# A helical minibinder against the acidic face of YhcN/YlaJ

A surface rich in glutamates poses an awkward chemical problem. Carboxylates are well solvated, and a binder that covers them has to replace the lost water with suitably placed charges and hydrogen bonds. This site on the sporulation lipoprotein YhcN/YlaJ from Salibacterium salarium mixed glutamates with amides and a few basic side chains, and offered only modest nonpolar surface.

Target sequence: MKKSSWNRYFLLLVSTIILLLSGCGEEETEEVTPTKMKNNNVNQAEQLMEEKVEAITEAVAIKEGENLYAAADVKHTSRFNLEKIRKEAHSLLKKRWPNDTVRFSTDKKVVLELRKLKEDMAQTKMKKKEKIKRLNNIEDLMKG

Starting binder, 64 residues: SIVAALKRLLPQMREIENRAAEIIEELAQSQPLPPEVARALFEARRRRRRERRMIRKILKRLQQ

The predicted pose of the binder on its target:
Amino acid sequence: MKKSSWNRYFLLLVSTIILLLSGCGEEETEEVTPTKMKNNNVNQAEQLMEEKVEAITEAVAIKEGENLYAAADVKHTSRFNLEKIRKEAHSLLKKRWPNDTVRFSTDKKVVLELRKLKEDMAQTKMKKKEKIKRLNNIEDLMKG
Amino acid sequence: SIVAALKRLLPQMREIENRAAEIIEELAQSQPLPPEVARALFEARRRRRRERRMIRKILKRLQQ
């Protein structure tokens, strides 16, 4: 596998990861920075579901406009309570981001497709039209 | 104490993940990531979230 142009990205990414893993022992006060709110909302949505919904093991979310598409893997032992889990996760996300239309699923196909879309967005400069098409297909899976 | 140390660790891990996600997104906007790099970074993020989940379980057990 050829990696010629990849070396520059690899060096920058490895350096960044090492710095972040080393951690800063710096004392900080929590401050809200509005400049990254949309990007932080997506990552924070994933973290919120994983931290507050005990049955959720891993979550993924993508935002497009005022639409929040989310899905999560559920513990095998909790699969008898999927509707309760769905209601809990939806309520959490809606409370935190009340102006967004929240769509949530526990379907494995939906989780996989959202993860794939997120990966593809990082790998290619995906046009908004293609992103919306992919999300529409994912929404159809959610309605199943 | 161990409980206090773990309580400080969780928000630090969360902040590191948030900062890493911002950096990755900024890099992807300028140039698309190679597939192997993108996959590795997403896998690393998932691993770190599993680690945080384990730490939360340990904290819950220690505080009962």
């Amino acid at each position: 596998m050829k990696k010629s142009s990849w070396n520059r990205y690899f060096l920058l990414l490895v350096s960044t990861i090492i710095l972040l893993l080393s951690g800063c022992g710096e004392e900080e006060t929590e401050e809200v920075t509005p400049t990254k709110m949309k990007n932080n909302n997506v990552n924070q949505a994933e973290q919120l579901m994983e931290e507050k919904v005990e049955a959720i093991t891993e979550a993924v979310a993508i935002k497009e406009g005022e639409n929040l598409y989310a899905a999560a893997d559920v513990k095998h032992t909790s699969r008898f309570n999927l509707e309760k889990i769905r209601k809990e996760a939806h309520s959490l996300l809606k409370k935190r981001w009340p102006n967004d239309t929240v769509r949530f699923s526990t379907d494995k196909k939906v989780v996989l497709e959202l993860r794939k879309l997120k990966e593809d967005m990082a790998q290619t400069k995906m046009k908004k039209k293609e992103k919306i098409k992919r999300l529409n297909n994912i929404e159809d899976l959610m309605k199943g | 104490s161990i409980v206090a140390a773990l309580k400080r660790l969780l928000p630090q891990m969360r902040e590191i993940e948030n900062r890493a996600a911002e950096i990755i997104e900024e890099l992807a906007q300028s140039q698309p990531l190679p597939p192997e790099v993108a996959r590795a970074l997403f896998e690393a993020r998932r691993r770190r979230r599993r680690e945080r989940r384990m730490i939360r379980k340990i904290l819950k057990r220690l505080q009962q």

All structures and binding changes described here were computed, and none was measured in an experiment.

The binder consisted of two helices joined by a loop. Helix 1 hydrogen-bonded to target N43 and Q47, while the loop and the start of helix 2 lay against the target helix around A122. The rest of helix 2 presented basic side chains to target E46, E50, E51, E54 and E58. In each trial, a script applied mutations to the best design so far, called the template.

## The loop, its flanks and the far end of helix 2

Trial 1 made A38I, and the mutant honestly looked like a wash in the prediction. Binder A38, early in helix 2, rested against target Q123, and isoleucine reached target A122 as well. Elsewhere, binder P35 met target Q123 and binder R52 paired with target E51. These additions brought no clear advantage, so the starting design remained the template.

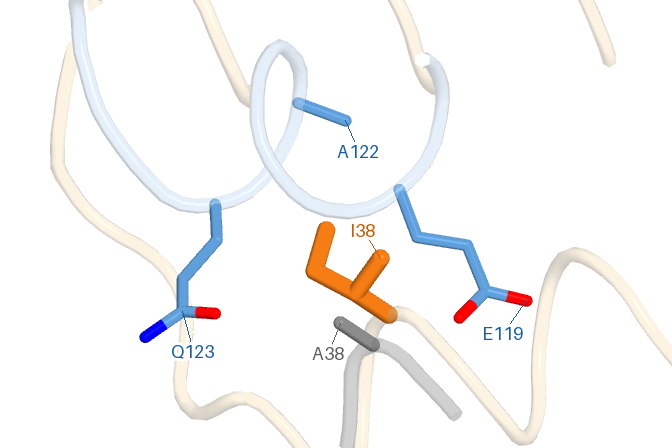
A38I beside target E119, A122 and Q123, with the old side chain in gray, the new one in orange and target residues in blue. Here and below, any dashes link polar atoms that lie close in one sampled model; a bond that most other predictions lack is treated as absent in the text.

For the E25Q/L33I/K60W variant of trial 2, predicted binding deteriorated. In the template, binder E25 had no stable partner, loop residue L33 shared a backbone hydrogen bond with target A122, and binder K60 formed a salt bridge with target E54. The variant could not be placed reliably on the target. Removing the lysine's charge or branching the side chain close to the loop backbone might have hurt, but the three mutations were not separated, and all were dropped.

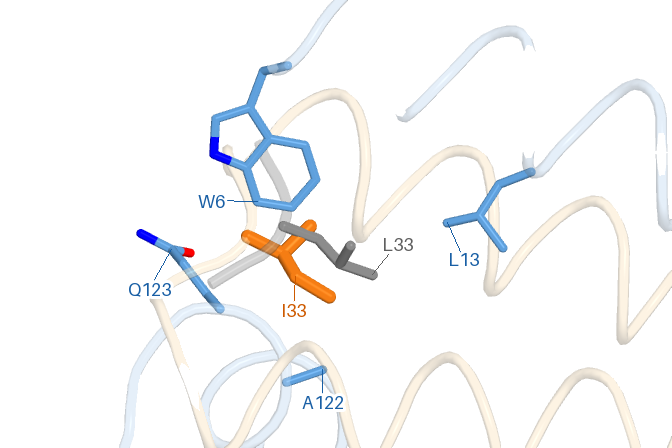
L33I with target W6, L13, A122 and Q123.

Introduced into the binder in trial 3, R56E compromised the computed affinity. This helix 2 arginine had donated a hydrogen bond to the backbone of target E50 and lain against target E51 in a salt bridge. No dependable arrangement emerged for the mutant, plausibly because the new carboxylate would face two others. The template kept R56.

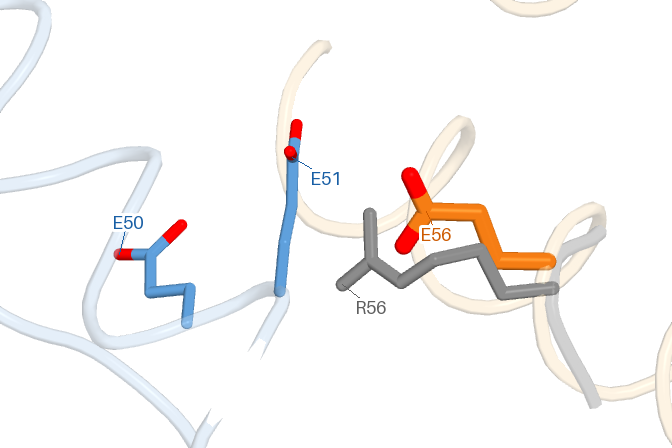
R56E near target E50 and E51, with the variant laid onto the earlier design's pose.

## The middle of helix 2 and the edge of helix 1

With R49K in trial 4, the modelled binder appeared to bind more tightly. In the middle of helix 2, R49 had bridged target E46 and E50 and hydrogen-bonded to target N43 and the A59 backbone. Lysine kept both salt bridges and the backbone bond, gave up N43, and packed against target E58.

The binder shifted, so that its R52 paired with target E50 and E51 and its R14 gained a backbone hydrogen bond with target Q47, while its R50 left target E58. The smaller charged group may have let the neighboring residues settle more favorably. This variant became the template.

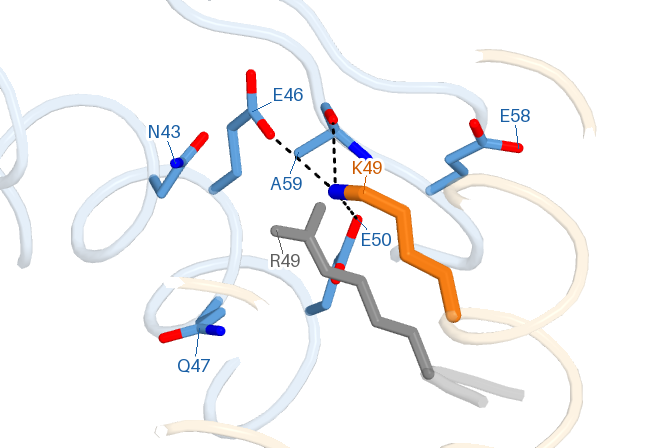
R49K among target N43, E46, Q47, E50, E58 and A59.

In terms of predicted binding, E25L in trial 5 was a large step backward from the template. Binder E25, late in helix 1, had only grazed target N39, yet the leucine variant had no convincing docked position. So faint a contact did not explain the loss, although charge or polarity here may have mattered to the binder itself. The mutation was discarded.

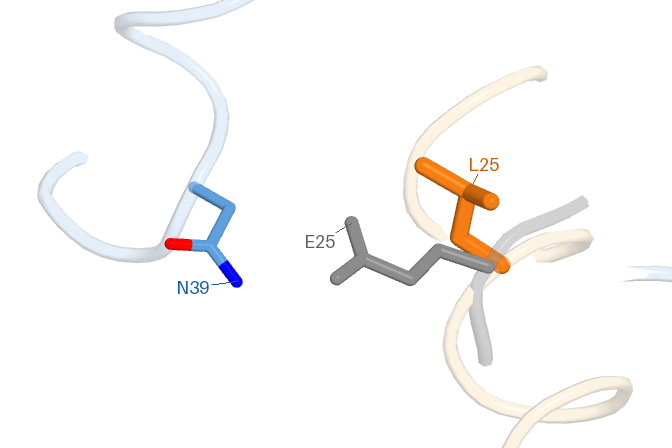
E25L near target N39, with the variant superimposed on the earlier design's pose.

Trial 6 made R46S/R52Y, and the mutant looked like a step backward in the calculation. Binder R46 had packed against target E58 and R115 and formed a salt bridge with E58, whereas serine offered only a hydrogen bond to E58. Binder Y52 packed against and hydrogen-bonded to target E51, replacing salt bridges to E50 and E51. As the complex moved, binder R14 gained target E50 and binder E17 lost target Q47. Removing two positive charges from an acidic interface was a likely cost, though neither was tested alone, and both arginines stayed.

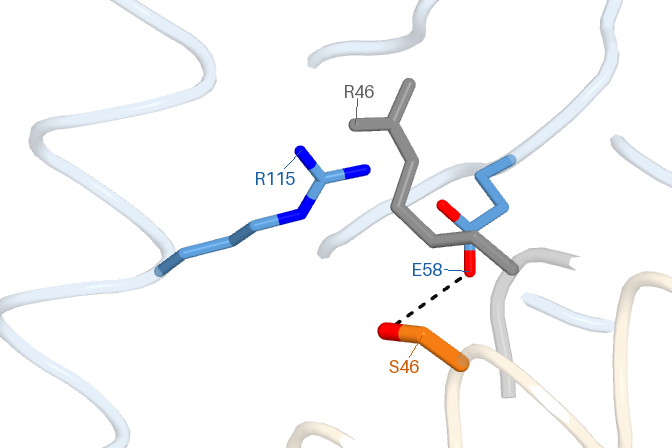
R46S beside target E58 and R115.

For the E22L variant of trial 7, binding was predicted to persist about unchanged. On helix 1, E22 had packed against and hydrogen-bonded to target N40, while leucine merely brushed target K36. The repositioned binder also lost the hydrogen bonds from its R14 and E17 to target Q47, and the bridge from its R52 to target E50. The contacts did not reveal why these losses were tolerated. The template was unchanged.

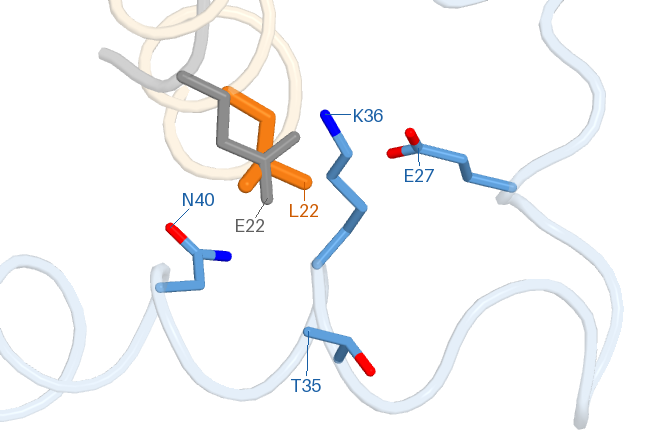
E22L with target E27, T35, K36 and N40.

Introduced together in trial 8, A5E/K49R lowered the expected affinity. Binder position 5 had no lasting target contact with either side chain. The restored arginine still bridged target E46 and E50 but lacked lysine's packing against E50 and E58. The binder moved, losing the R14 backbone bond to target Q47, L33 packing against target A122 and the R52 bridge to target E50. This agreed with the preference for lysine in trial 4, although A5E could have contributed, and neither mutation was kept.

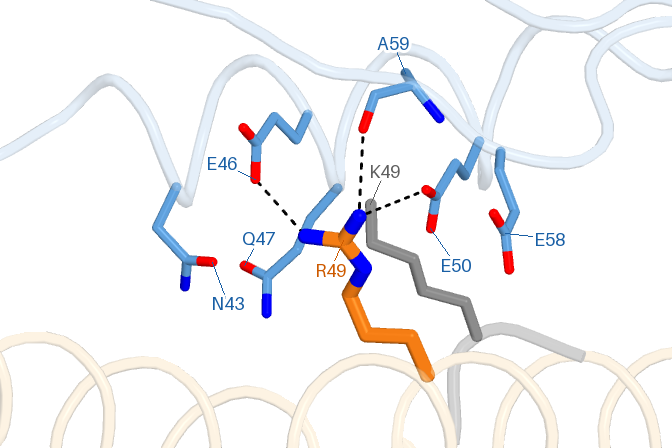
K49R among target N43, E46, Q47, E50, E58 and A59.

With R53K in trial 9, the binder appeared to bind less tightly in the model. Binder R53 had lain against target T57, close to the like charge of target K75. Lysine retained T57 and added hydrogen bonds to the backbone of target E50 and I56. However, the accompanying shift removed the packing of binder R14, L33 and K49 against target Q47, A122 and E58, respectively. Those scattered losses may have outweighed the local gain, so the swap that helped at position 49 was rejected here.

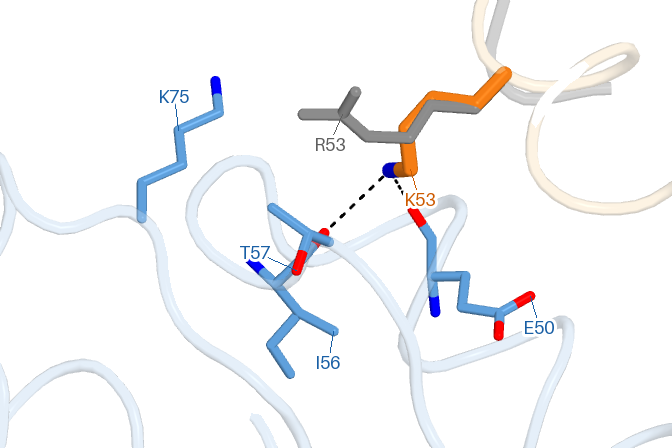
R53K with target E50, I56, T57 and K75.

## The helical hairpin and the acidic patch

In terms of computed binding, I23A in trial 10 was an improvement over the template. Neither side chain at this helix 1 position touched the target consistently, and the adjusted complex actually lost the packing of binder R14 against target Q47. The contacts therefore offered no explanation. Alanine's small size and strong helix propensity might have altered how the binder's own helices sat together. I23A was carried forward.

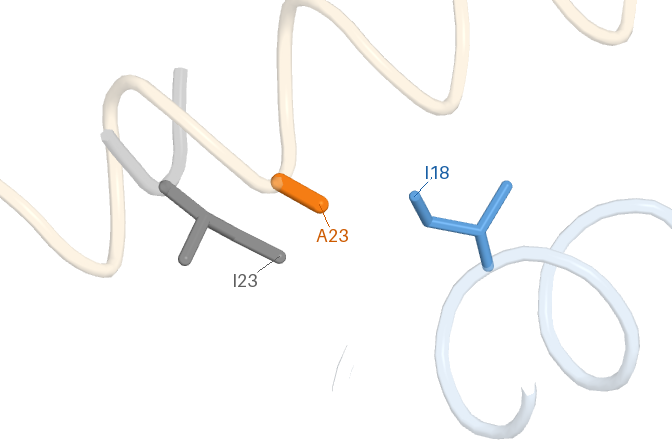
I23A with target I18.

Trial 11 made A23I/P35A, and the modelled mutant frankly looked like a step backward. The restored isoleucine again found no steady partner. Binder P35, at the start of helix 2, had packed against target Q123, which alanine scarcely reached. Binder R14 and E17 also lost hydrogen bonds to target Q47, and binder R52 lost its bridge to target E50. Undoing I23A might have been enough to cause the decline, leaving the proline's role uncertain. The template retained A23 and P35.

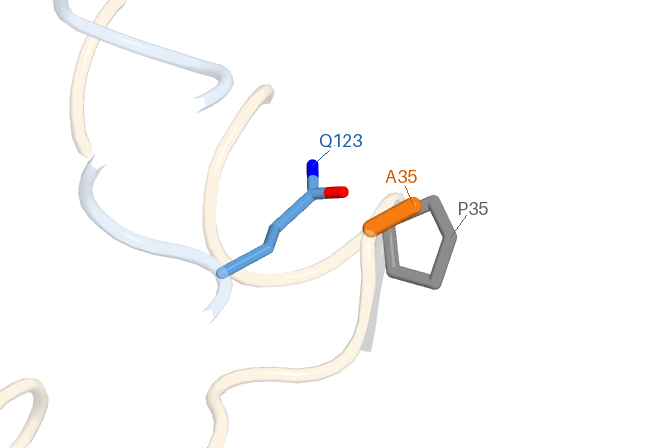
P35A beside target Q123.

For the E25D variant of trial 12, predicted binding stayed about the same. In this template, binder E25 packed against target N40, and the shorter aspartate had no persistent contact. Binder R14 regained its packing against target Q47, while binder K49 lost its bond to the target A59 backbone. Set beside E25L, the result suggested that an acidic or polar group mattered more here than reach. The template kept glutamate.

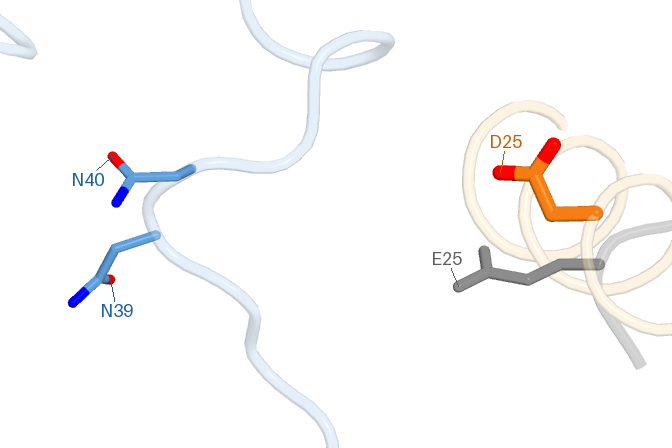
E25D near target N39 and N40.

Introduced in trial 13, K49Y severely compromised the predicted affinity. The binder's lysine had joined target E46 and E50 through salt bridges while also contacting target E58 and the A59 backbone. With tyrosine, the binder's position became uncertain. A bulky, neutral ring presumably could not serve a cluster of carboxylates that accepted arginine and favored lysine, and K49 stayed.

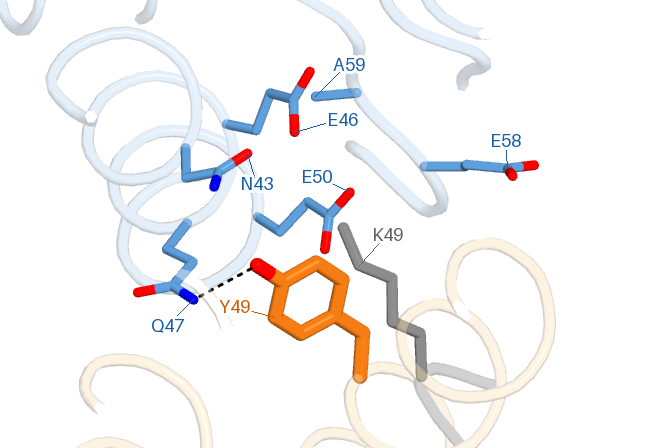
K49Y among target N43, E46, Q47, E50, E58 and A59.

With P32G/A44E/K57E in trial 14, the binder was predicted to bind more tightly, in a shifted position. Loop residue P32 had rested against target T124, whereas glycine only skimmed target A122 and Q123. Binder position 44 had no regular partner before or after. Binder K57 had none either, but E57 formed a salt bridge with target K75.

That pairing suggested a use for an acid beside the binder's row of basic residues. A more flexible loop or the lower net positive charge could also have helped, so no single mutation could take the credit. All three entered the template.

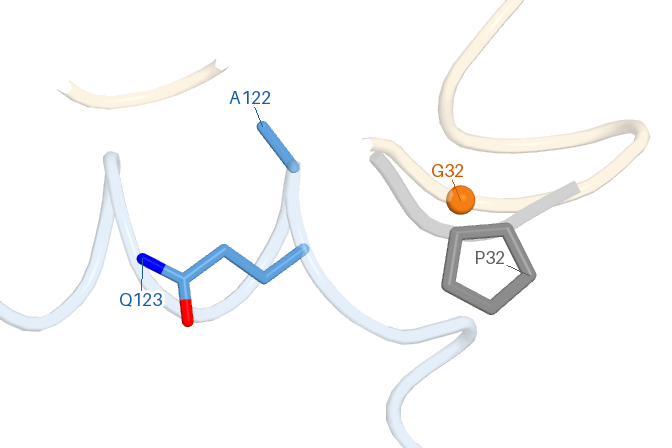
P32G near target A122 and Q123, with the old binder laid onto the new pose.

## The contact faces of both helices

In terms of modelled binding, L9F/E15K/E22D in trial 15 was a major step backward. None of these helix 1 positions had held a steady target contact in the template. Afterwards, binder F9 still had none, K15 lightly touched target T29, and D22 packed against target N40 and hydrogen-bonded to N43. The rearrangement added other contacts, including a bridge from binder R56 to target E51, but removed the packing of binder A21 against target N43 and of binder L33 against target A122. This mixed exchange did not account for so large a decline, and the set was dropped.

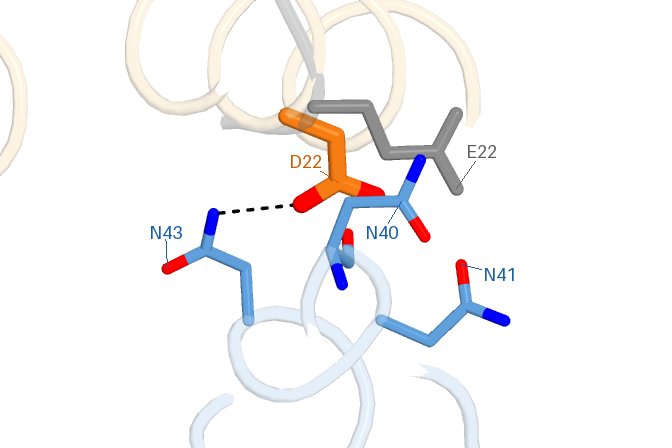
E22D with target N40, N41 and N43, with the old binder superimposed on the new pose.

Trial 16 made A21V, and the mutant looked like a step backward in predicted binding. Binder A21 had fitted against target N43, but the larger valine hardly touched it once the binder had moved. A branched side chain may have suited this close approach poorly, and valine is also less favorable in a helix. Alanine was retained.

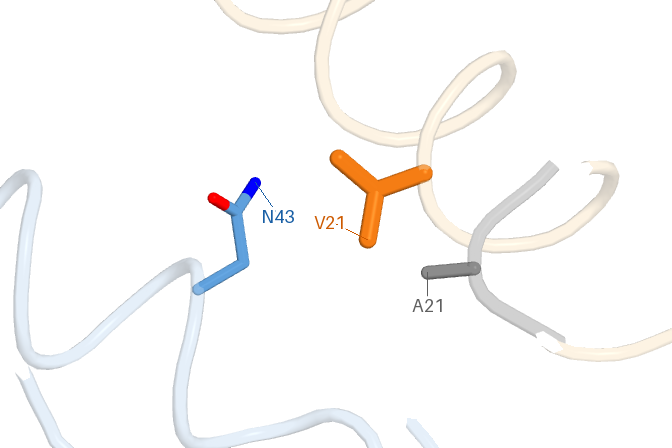
A21V beside target N43.

For the I16T/E25D variant of trial 17, computed binding improved. Binder I16 had packed against target L21, a contact that threonine did not maintain, and binder position 25 had no stable partner in either form. In the shifted complex, binder Q29 gained a backbone hydrogen bond with target K125, which may have contributed. E25D had been neutral on an earlier template, which hinted at I16T or the combination without isolating either. Both mutations were carried forward.

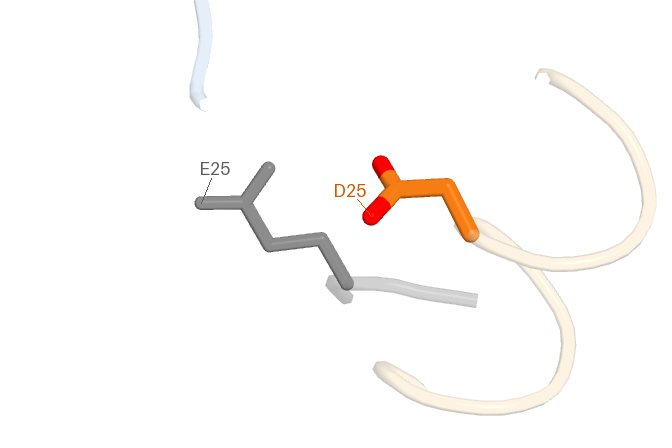
E25D, with no target residue close enough to be drawn.

Introduced in trial 18, R52Q/R53A sharply reduced the expected affinity. Binder R52 had bridged target E50 and E51, and glutamine held neither. Binder R53 had packed against target T57 and bonded to its backbone, while alanine made only glancing contact. Binder K49 regained the target A59 backbone but lost E58, and binder E17 lost its bond to target Q47. The pair probably removed too much charge and reach from helix 2, though each mutation's share was unknown, and the template stood.

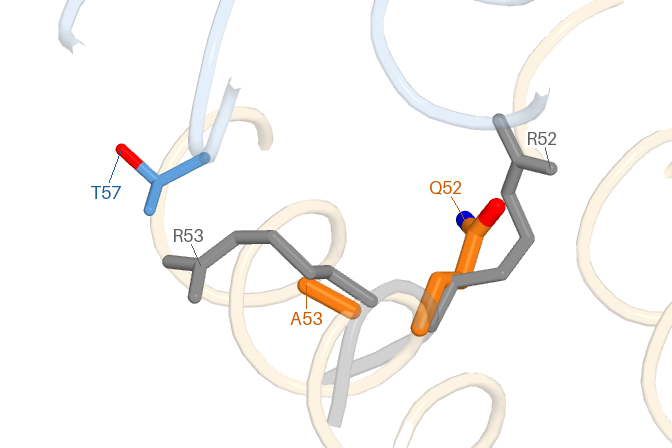
R52Q/R53A near target T57, with the old binder laid onto the new pose.

## The whole interface

The best design was the template from trial 17, which carried I16T/I23A/E25D/P32G/A44E/R49K/K57E. It was predicted to bind far better than the starting design, and its interface was modelled with confidence.

Final sequence: SIVAALKRLLPQMRETENRAAEAIDELAQSQGLPPEVARALFEERRRRKRERRMIREILKRLQQ

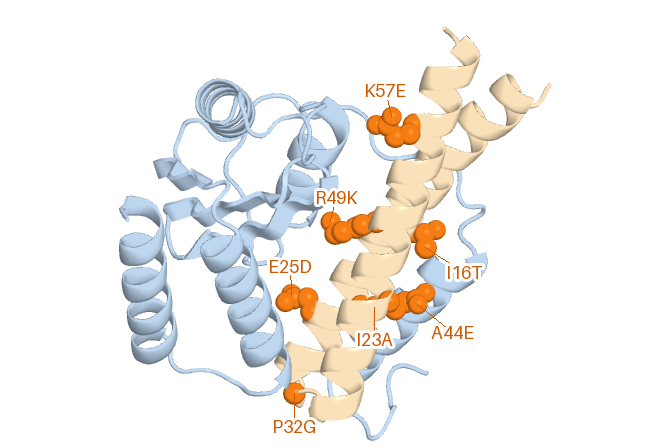
The final complex, with the target in pale blue, the binder in pale orange and side chains that differ from the start as orange spheres.

The predictions favored a row of long, basic side chains on binder helix 2. R45 and K49 met target E46, K49 and R52 met target E50, R52 and R56 met target E51, and R46 met target E58. Lysine and arginine were not interchangeable: position 49 did best with lysine, and position 53, against target T57, with arginine. An acid at binder position 57, facing target K75, belonged to a favorable combination.

Around that row, binder R14, E17 and N18 supplied hydrogen bonds to target Q47 or N43, while the L33 backbone and the F42 ring met the target helix around A122. None of these was probed by a single mutation. On helix 1, the predictions favored alanine at positions 21 and 23 and accepted either acid at 25.

The changes to avoid were an aromatic ring at binder position 49, charge reversal at 56, leucine at 25, branched residues in place of those two alanines, and paired removal of the helix 2 interface arginines. Extra local contacts were a poor guide on their own, since a mutation often moved the whole modelled binder and changed contacts far away.